# Fitting a nanobody to the Pam3 plug protein gp18

The target, a cyanophage baseplate Pam3 plug gp18 domain-containing protein, presents hydrophobic side chains beside a polar, partly charged loop. A binder must cover the former while repaying the latter for any water it displaces. All structures and binding outcomes here are predictions from modeled interfaces, not measurements.

Target sequence: MLQIPLKNLPSQEFQVVLDNQNCTIFVYWRFGLMFLDLTVGDNVVCRGAICRNGASITQFPSLYFRGSLHFWDTQGNQKSPQWDGLADRYVLLYLSEGEEVPLALQY

Starting nanobody: QVQLQESGGGLVQAGGSLRLSCAASGNVRSFFYMGWYRQAPGKEREFVAAIYSGGGTNYADSVKGRFTISRDNAKNTVYLQMNSLKPEDTAVYYCASGFNTYWGQGTQVTVSS

The two are predicted to dock like this:
């Protein structure tokens, strides 16, 4: 399990290597919600995935992405992430393929 | 299974300090995220502080600058150093792990004026 550092920005795009997967992650605030786009290499895994507390952001299995991404509200209020708390309150987590998923992150 | 045991609570005068400890046992993978919460009589449980295995920390606004969370990975123990205590800090303090799946029994902190 790995924490992916974020900044308190309404929009940010960055590259990160997750278990030898060259990921491009774009997180953005629109319509009062956080959304996430994931690209692995040249392959788009998802666009406009809604970021909720706990649940896997990539709702369906993909041939191009192993593992899962989750947001967690560190204050325990089960709030969906907001851009002005991405650096401290709302954490983005990566779980490796085959890693035991904590119950709180399963739904 | 995860077991959490808080200690270090007690009675202290306003302006004083206490150090709480949370000893954890069982599945250590549940210790990636550990937090402190508190509950005063007649109030809802509220967030105090959290720490990640990588050392990142987050604090409630009401305790920033006064409380410090830390961990000793070798002992599977999380600490809450509480300085400049106020009567409004009086509560039962709970340790949580496994993304708030596992909770300790709590330790009472009483701050007298």
């Amino acid at each position: 399990m790995l924490q992916i550092p974020l900044k308190n920005l309404p929009s940010q795009e960055f590259q990160v290597v997750l278990d030898n997967q060259n990921c491009t992650i774009f997180v953005y605030w629109r319509f009062g919600l956080m959304f996430l786009d994931l690209t692995v290499g040249d392959n788009v895994v998802c666009r406009g995935a809604i970021c909720r507390n706990g649940a896997s952001i990539t709702q369906f299995p993909s041939l191009y992405f192993r593992g899962s991404l989750h947001f967690w509200d560190t204050q325990g209020n089960q709030k969906s992430p907001q851009w002005d708390g991405l650096a401290d309150r709302y954490v983005l987590l990566y779980l490796s393929e085959g890693e035991e998923v904590p119950l709180a992150l399963q739904y | 299974q995860v077991q959490l045991q808080e200690s270090g609570g007690g009675l202290v005068q306003a302006g004083g300090s206490l150090r709480l400890s949370c000893a954890a046992s069982g599945n250590v993978r549940s210790f990636f995220y550990m937090g402190w919460y508190r509950q005063a009589p007649g109030k809802e449980r509220e967030f105090v502080a959290a720490i990640y295995s990588g050392g990142g920390t987050n604090y409630a606004d009401s305790v920033k600058g006064r409380f410090t969370i830390s961990r000793d990975n070798a002992k599977n123990t999380v600490y809450l150093q509480m300085n400049s205590l106020k009567p409004e800090d009086t509560a039962v303090y709970y340790c949580a792990s496994g993304f708030n799946t596992y909770w300790g029994q709590g330790t009472q902190v009483t701050v007298s004026s």

Numbering is sequential along each chain, with no antibody scheme. Changes always refer to the nanobody, and each step is compared with the working design, the best so far.

## Step 1: F99→Y

F99→Y, in CDR3, is expected to hurt. The phenylalanine nestles among the target's M1, W72, L93, P102 and L105, whereas the tyrosine variant cannot be placed reliably. The added hydroxyl may lack room or a partner in these nonpolar surroundings.

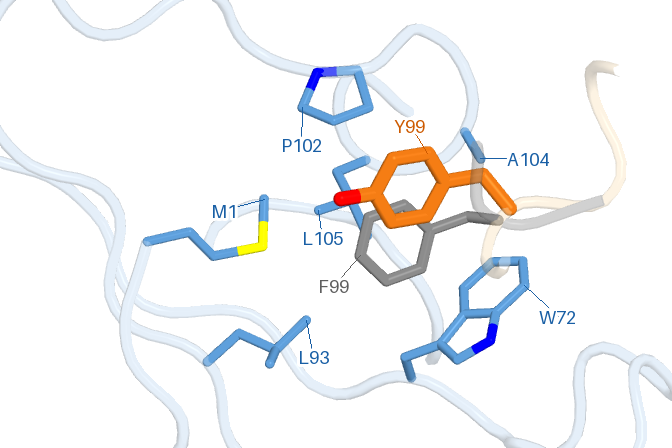
F99→Y, overlaid on the earlier pose near target M1, W72 and L93, with the old side chain gray, the new orange and target residues blue. In every panel, a dashed line is a polar contact in that particular model; the text counts only contacts that most of the models share.

## Step 2: Y33→D/F99→L

Together, Y33→D in CDR1 and F99→L are expected to hurt. Y33 lies against the target's W72 and T74 and hydrogen-bonds to T74's backbone. Aspartate trades that ring for a charge, but with the pose uncertain, neither change can be singled out.

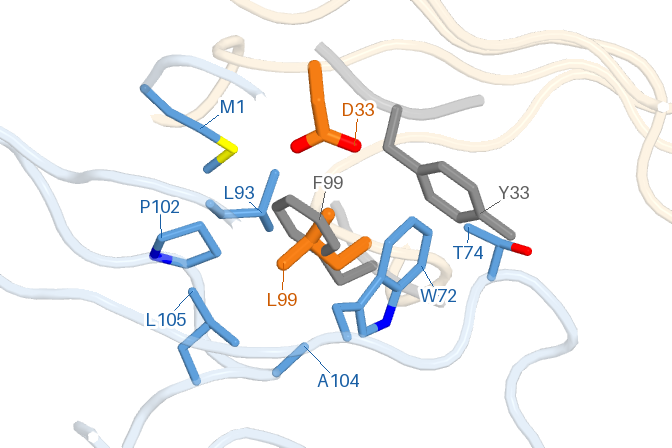
Y33→D/F99→L with target M1, W72, T74 and L93.

## Step 3: Y52→R

Y52→R, in CDR2, is expected to make little difference. Tyrosine touches the target's T74 and V91; arginine touches Q3 and V91, and the nanobody's Y33 now reaches V91 too. The ring seems dispensable, though without a gain the working design keeps it.

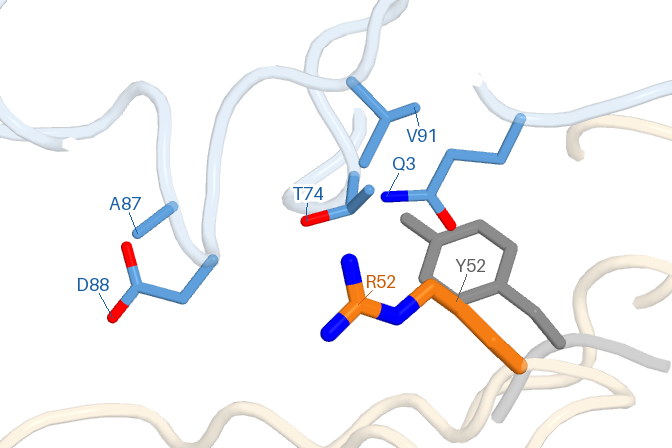
Y52→R with target Q3, T74 and V91.

## Step 4: N58→Q

Lengthening a CDR2 side chain with N58→Q is expected to hurt. Asparagine hydrogen-bonds to the target's T74, while the glutamine variant has no dependable pose. Both carry an amide, so reach probably matters.

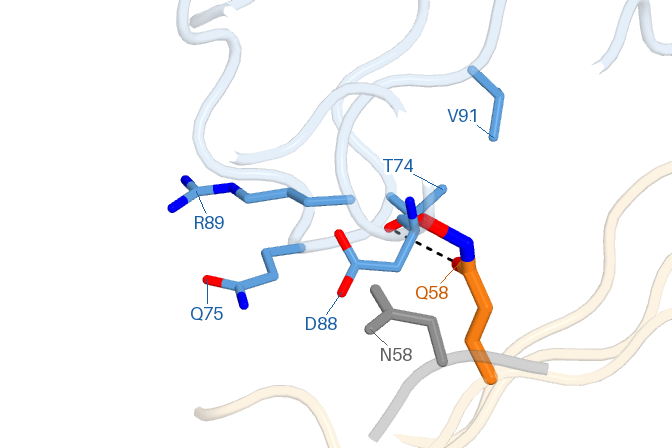
N58→Q with target T74, Q75 and R89.

## Step 5: N27→L/N58→L

N27→L/N58→L is expected to hurt. N27, in CDR1, has no lasting contact, and leucine at 58 cannot reproduce the hydrogen bond to the target's T74. That loss is a plausible cause, but the complex is too uncertain to confirm it.

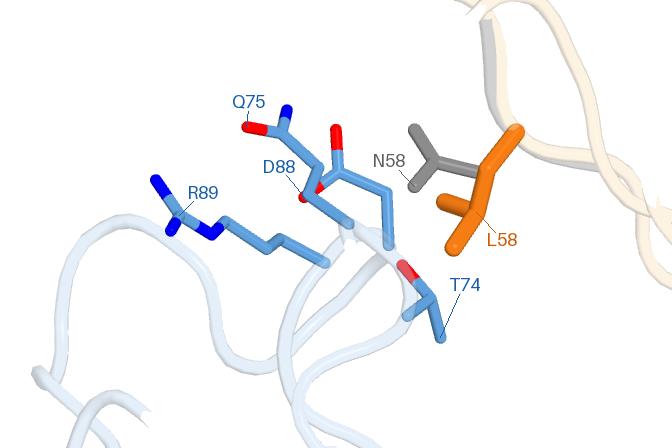
N58→L, overlaid on the earlier pose near target T74 and Q75.

## Step 6: N58→S/F99→Y

The pair N58→S/F99→Y is expected to hurt, and leaves the pose unresolved. Serine may be too short to reach the target's T74, but tyrosine at 99 is already unfavorable alone, so we learn little about serine.

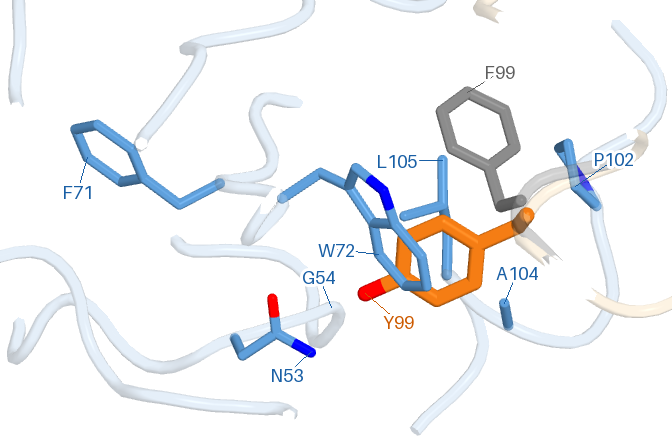
F99→Y, overlaid on the earlier pose near target W72, P102 and L105.

## Step 7: N58→H/F99→I

Combining N58→H with F99→I is expected to hurt. A ring replaces the amide bonded to the target's T74, while a branched chain replaces the ring beside W72. No trustworthy placement emerges to separate their effects.

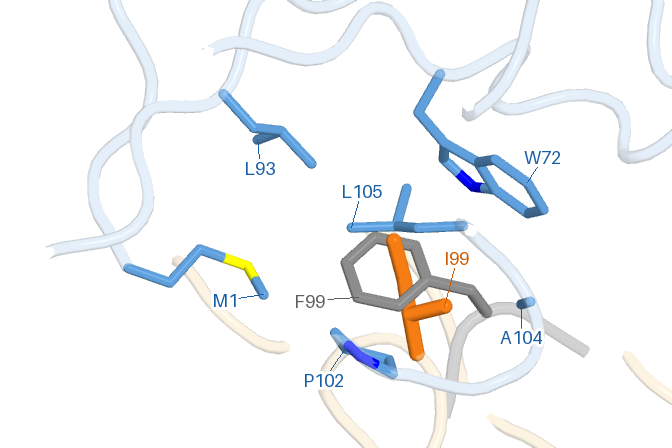
F99→I with target M1, W72 and L93.

## Step 8: F99→I

On its own, F99→I is also expected to hurt. The model cannot settle on a complex, so hydrophobicity alone seems insufficient here. Isoleucine branches next to the backbone and may fit poorly among the target's M1, W72 and L93.

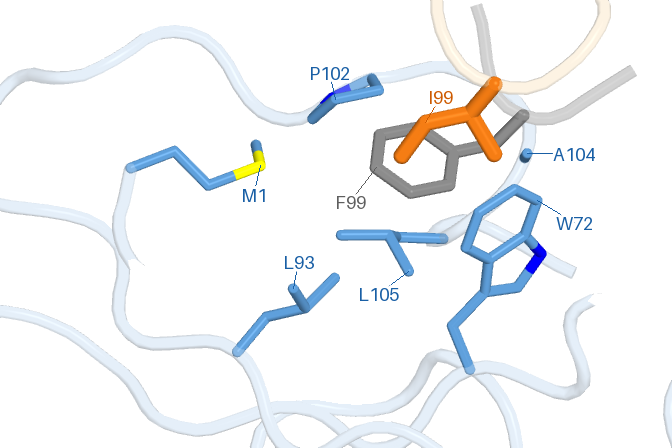
F99→I with target W72, L93 and L105.

## Step 9: Y33→D/N100→L

Y33→D/N100→L is expected to hurt badly. N100, in CDR3, only grazes the target's W72 and G76, whereas Y33 supplies packing and a hydrogen bond. Both aspartate-33 variants lack a credible pose, casting suspicion on that change without isolating it.

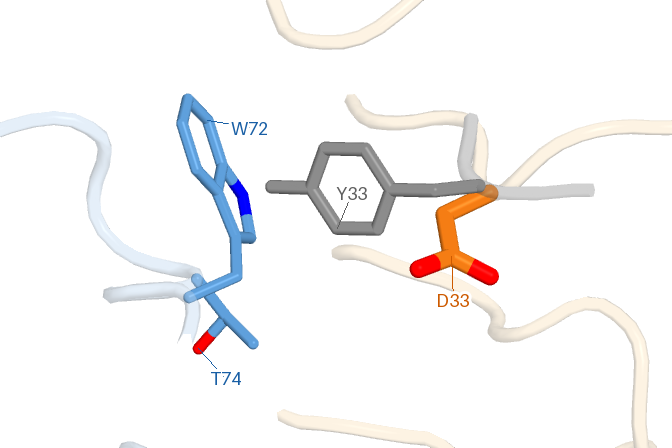
Y33→D, overlaid on the earlier pose near target W72 and T74.

## Step 10: Y33→M/N58→K

With Y33→M/N58→K, the substitutions are expected to hurt. Both original residues hydrogen-bond to the target's T74. Methionine has no hydroxyl, and lysine could bring positive charge near the target's R89, though the uncertain pose leaves both explanations tentative.

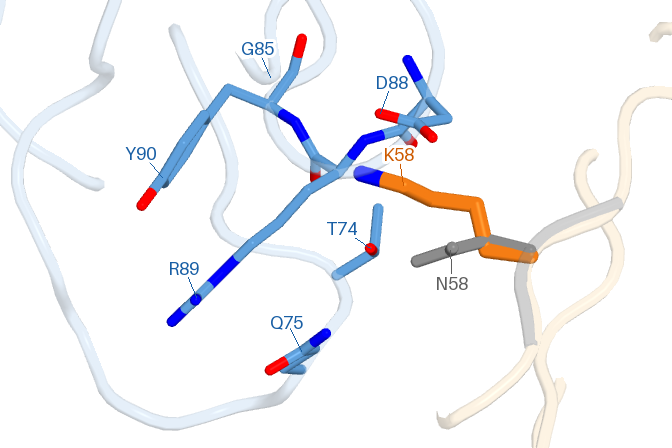
N58→K, overlaid on the earlier pose near target T74, D88 and R89.

## Step 11: Y52→L

Y52→L is expected to help greatly. Leucine keeps the contact with the target's V91 and gives up T74, which the nanobody's A50 now touches. N58 gains a hydrogen bond to the target's Q75 and rests against R89.

A compact hydrophobe may let CDR2 settle closer than the longer tyrosine or arginine allows. L52 enters the working design.

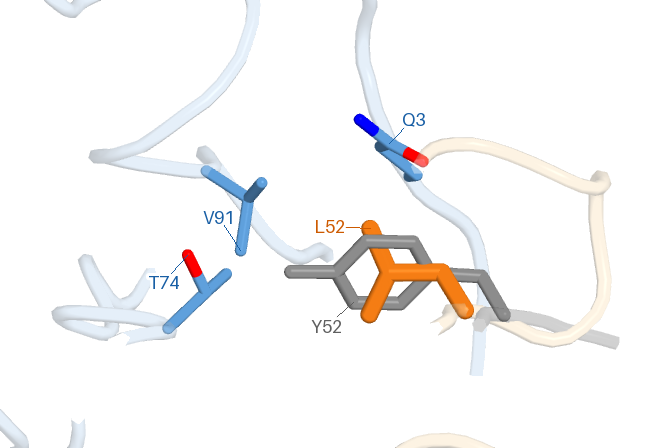
Y52→L with target Q3, T74 and V91.

## Step 12: R29→E/F32→H

In CDR1, R29→E/F32→H is expected to hurt. R29 lies against the target's E99, whereas glutamate lands near its like-charged E100. F32 covers the target's M1, Q3 and L93; the more polar histidine touches M1 and P102 instead.

Elsewhere, the nanobody's Y37 and N58 swap their bonds to the target's Q75 for backbone bonds to T74 and D88, respectively. Repulsion and poorer nonpolar coverage may both contribute.

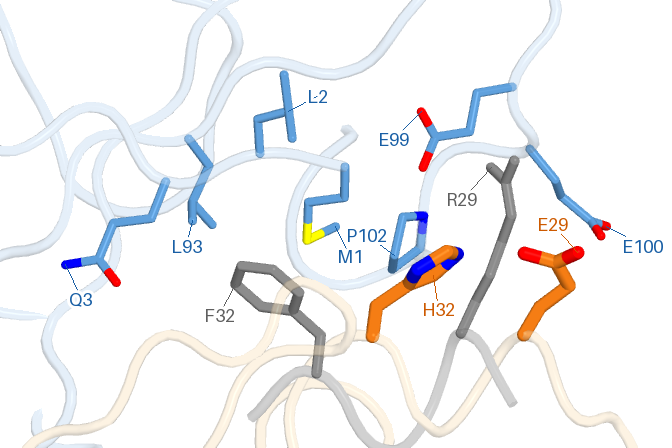
R29→E/F32→H with target M1, L93, E99 and E100.

## Step 13: R29→I/N58→D

R29→I/N58→D is expected to hurt severely. Isoleucine touches the target's M1 instead of E99. Aspartate retains the hydrogen bond to Q75 but sits close to the target's negative D88, and the nanobody's A50 loses T74. Repulsion is a likely cost, although isoleucine's share is unknown.

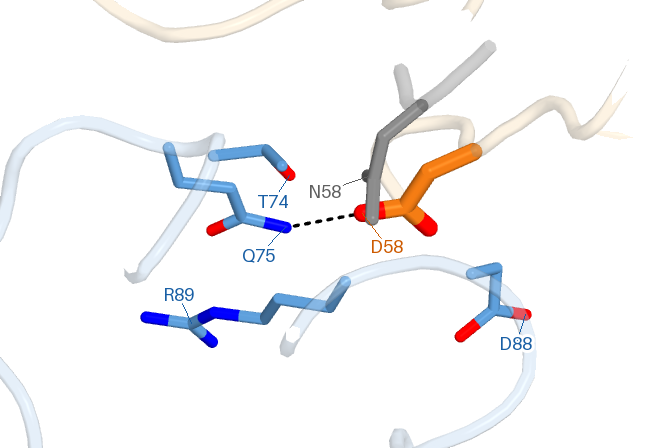
N58→D with target Q75, D88 and R89.

## Step 14: F32→W/F99→L

F32→W/F99→L is expected to help. Tryptophan leaves the target's M1 but adds W72 and V91 to Q3 and L93. Leucine, which branches farther out than isoleucine, preserves most of F99's hydrophobic contacts, exchanging P102 for A104.

The nanobody's L52 and N58 now engage the target's D88, and its N100 meets W72, while Y33 loses its backbone bond and A50 its T74 contact. Better overall packing may outweigh these losses. Neither change earns sole credit, and both join the working design.

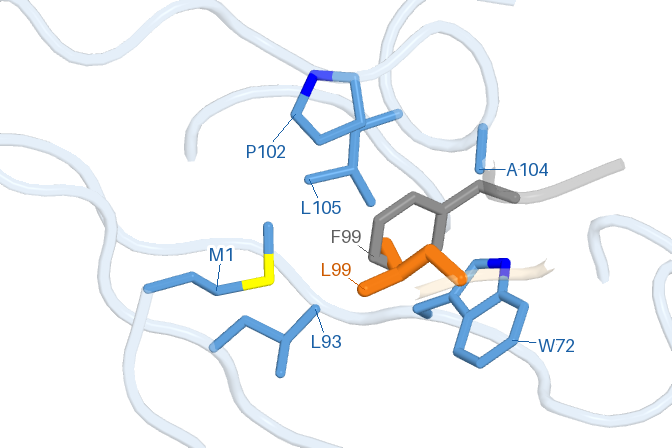
F99→L with target M1, W72, L93, A104 and L105.

## Step 15: R29→S/W32→F

Making R29→S/W32→F is expected to help. Position 29 has no persistent contact before or after, and phenylalanine returns to the target's M1, Q3 and L93, releasing W72 and V91. These contacts do not clearly explain the gain. The working design takes both changes and keeps L52 and L99.

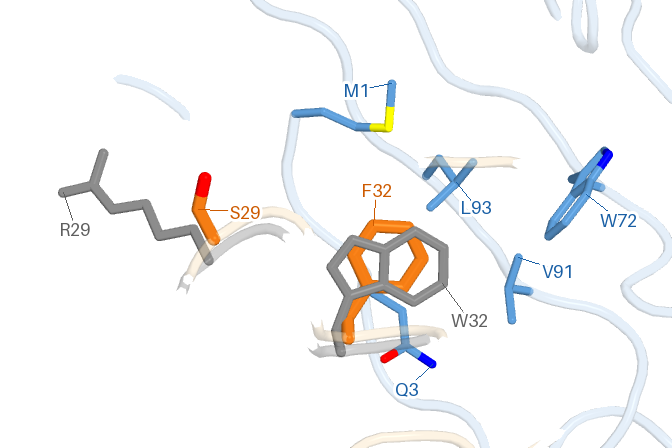
R29→S/W32→F with target M1, Q3, W72 and L93.

## Step 16: A50→H/G56→H

In CDR2, A50→H/G56→H is expected to hurt a great deal. A50 just brushes the target's T74, and G56 its A87 and D88. The variant has no convincing pose, perhaps because one or both spaces cannot hold a ring.

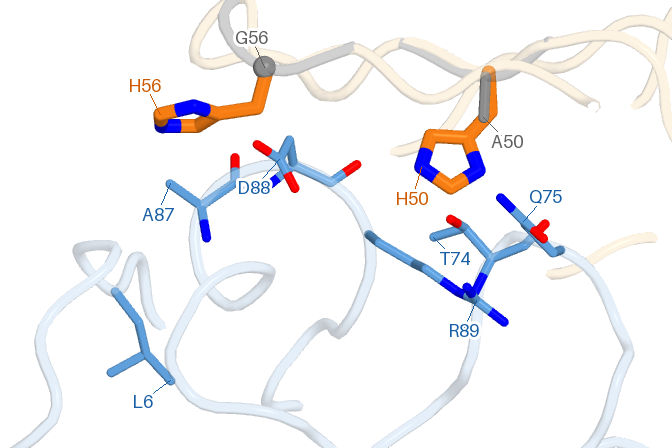
A50→H/G56→H, overlaid on the earlier pose near target T74, A87 and D88.

## Step 17: Y33→N/Y59→Q

Y33→N/Y59→Q is expected to hurt. Asparagine still meets the target's W72 and T74, and position 59, in CDR2, still only skims Q75. The partners are unchanged and do not explain the loss, though asparagine may cover them less fully.

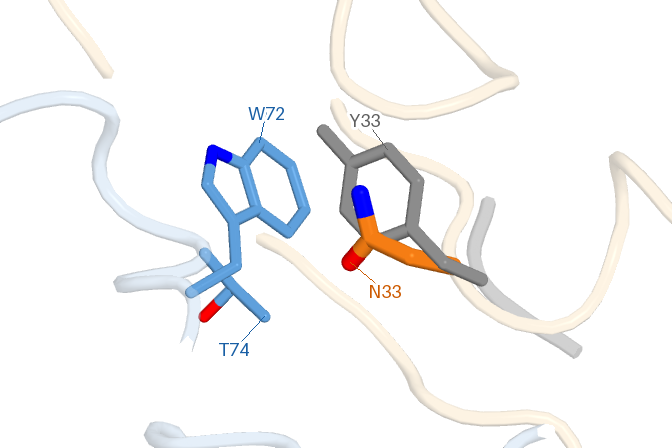
Y33→N with target W72 and T74.

## What this target wants

The best design comes from step 15 and differs from the start by R29→S/Y52→L/F99→L. It has a confidently modeled interface and is predicted to bind far better.

Final nanobody: QVQLQESGGGLVQAGGSLRLSCAASGNVSSFFYMGWYRQAPGKEREFVAAILSGGGTNYADSVKGRFTISRDNAKNTVYLQMNSLKPEDTAVYYCASGLNTYWGQGTQVTVSS

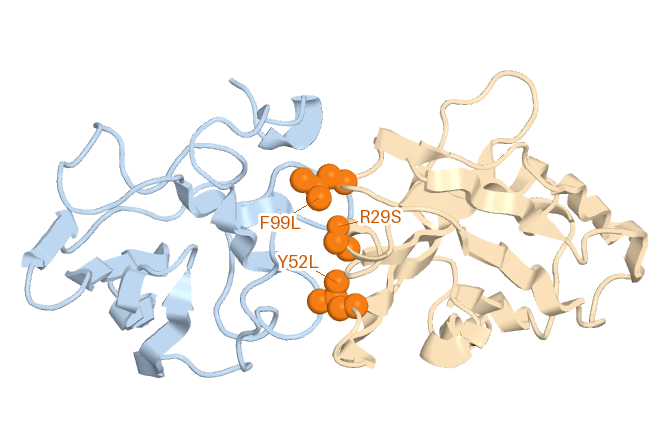
The final complex, with the target pale blue, the nanobody pale orange and side chains that differ from the start as orange spheres.

The predictions favor nonpolar coverage of the target's M1, W72 and L93, with phenylalanine at nanobody position 32 and leucine at 99, although that leucine is never tested alone. Y33 bridges the target's W72 and T74, and every variant replacing it fares worse, always with a second change. The clearest single preference is compact leucine at 52, against the target's V91.

At the polar loop, the models favor neutral asparagine at 58, hydrogen-bonding to the target's T74, Q75 and D88 backbone, with the nanobody's framework F47 resting on Q75. They disfavor tyrosine or isoleucine at 99 and glutamine at 58. Paired changes also suggest keeping positions 50 and 56 small and avoiding negative charge near the target's D88 and E100.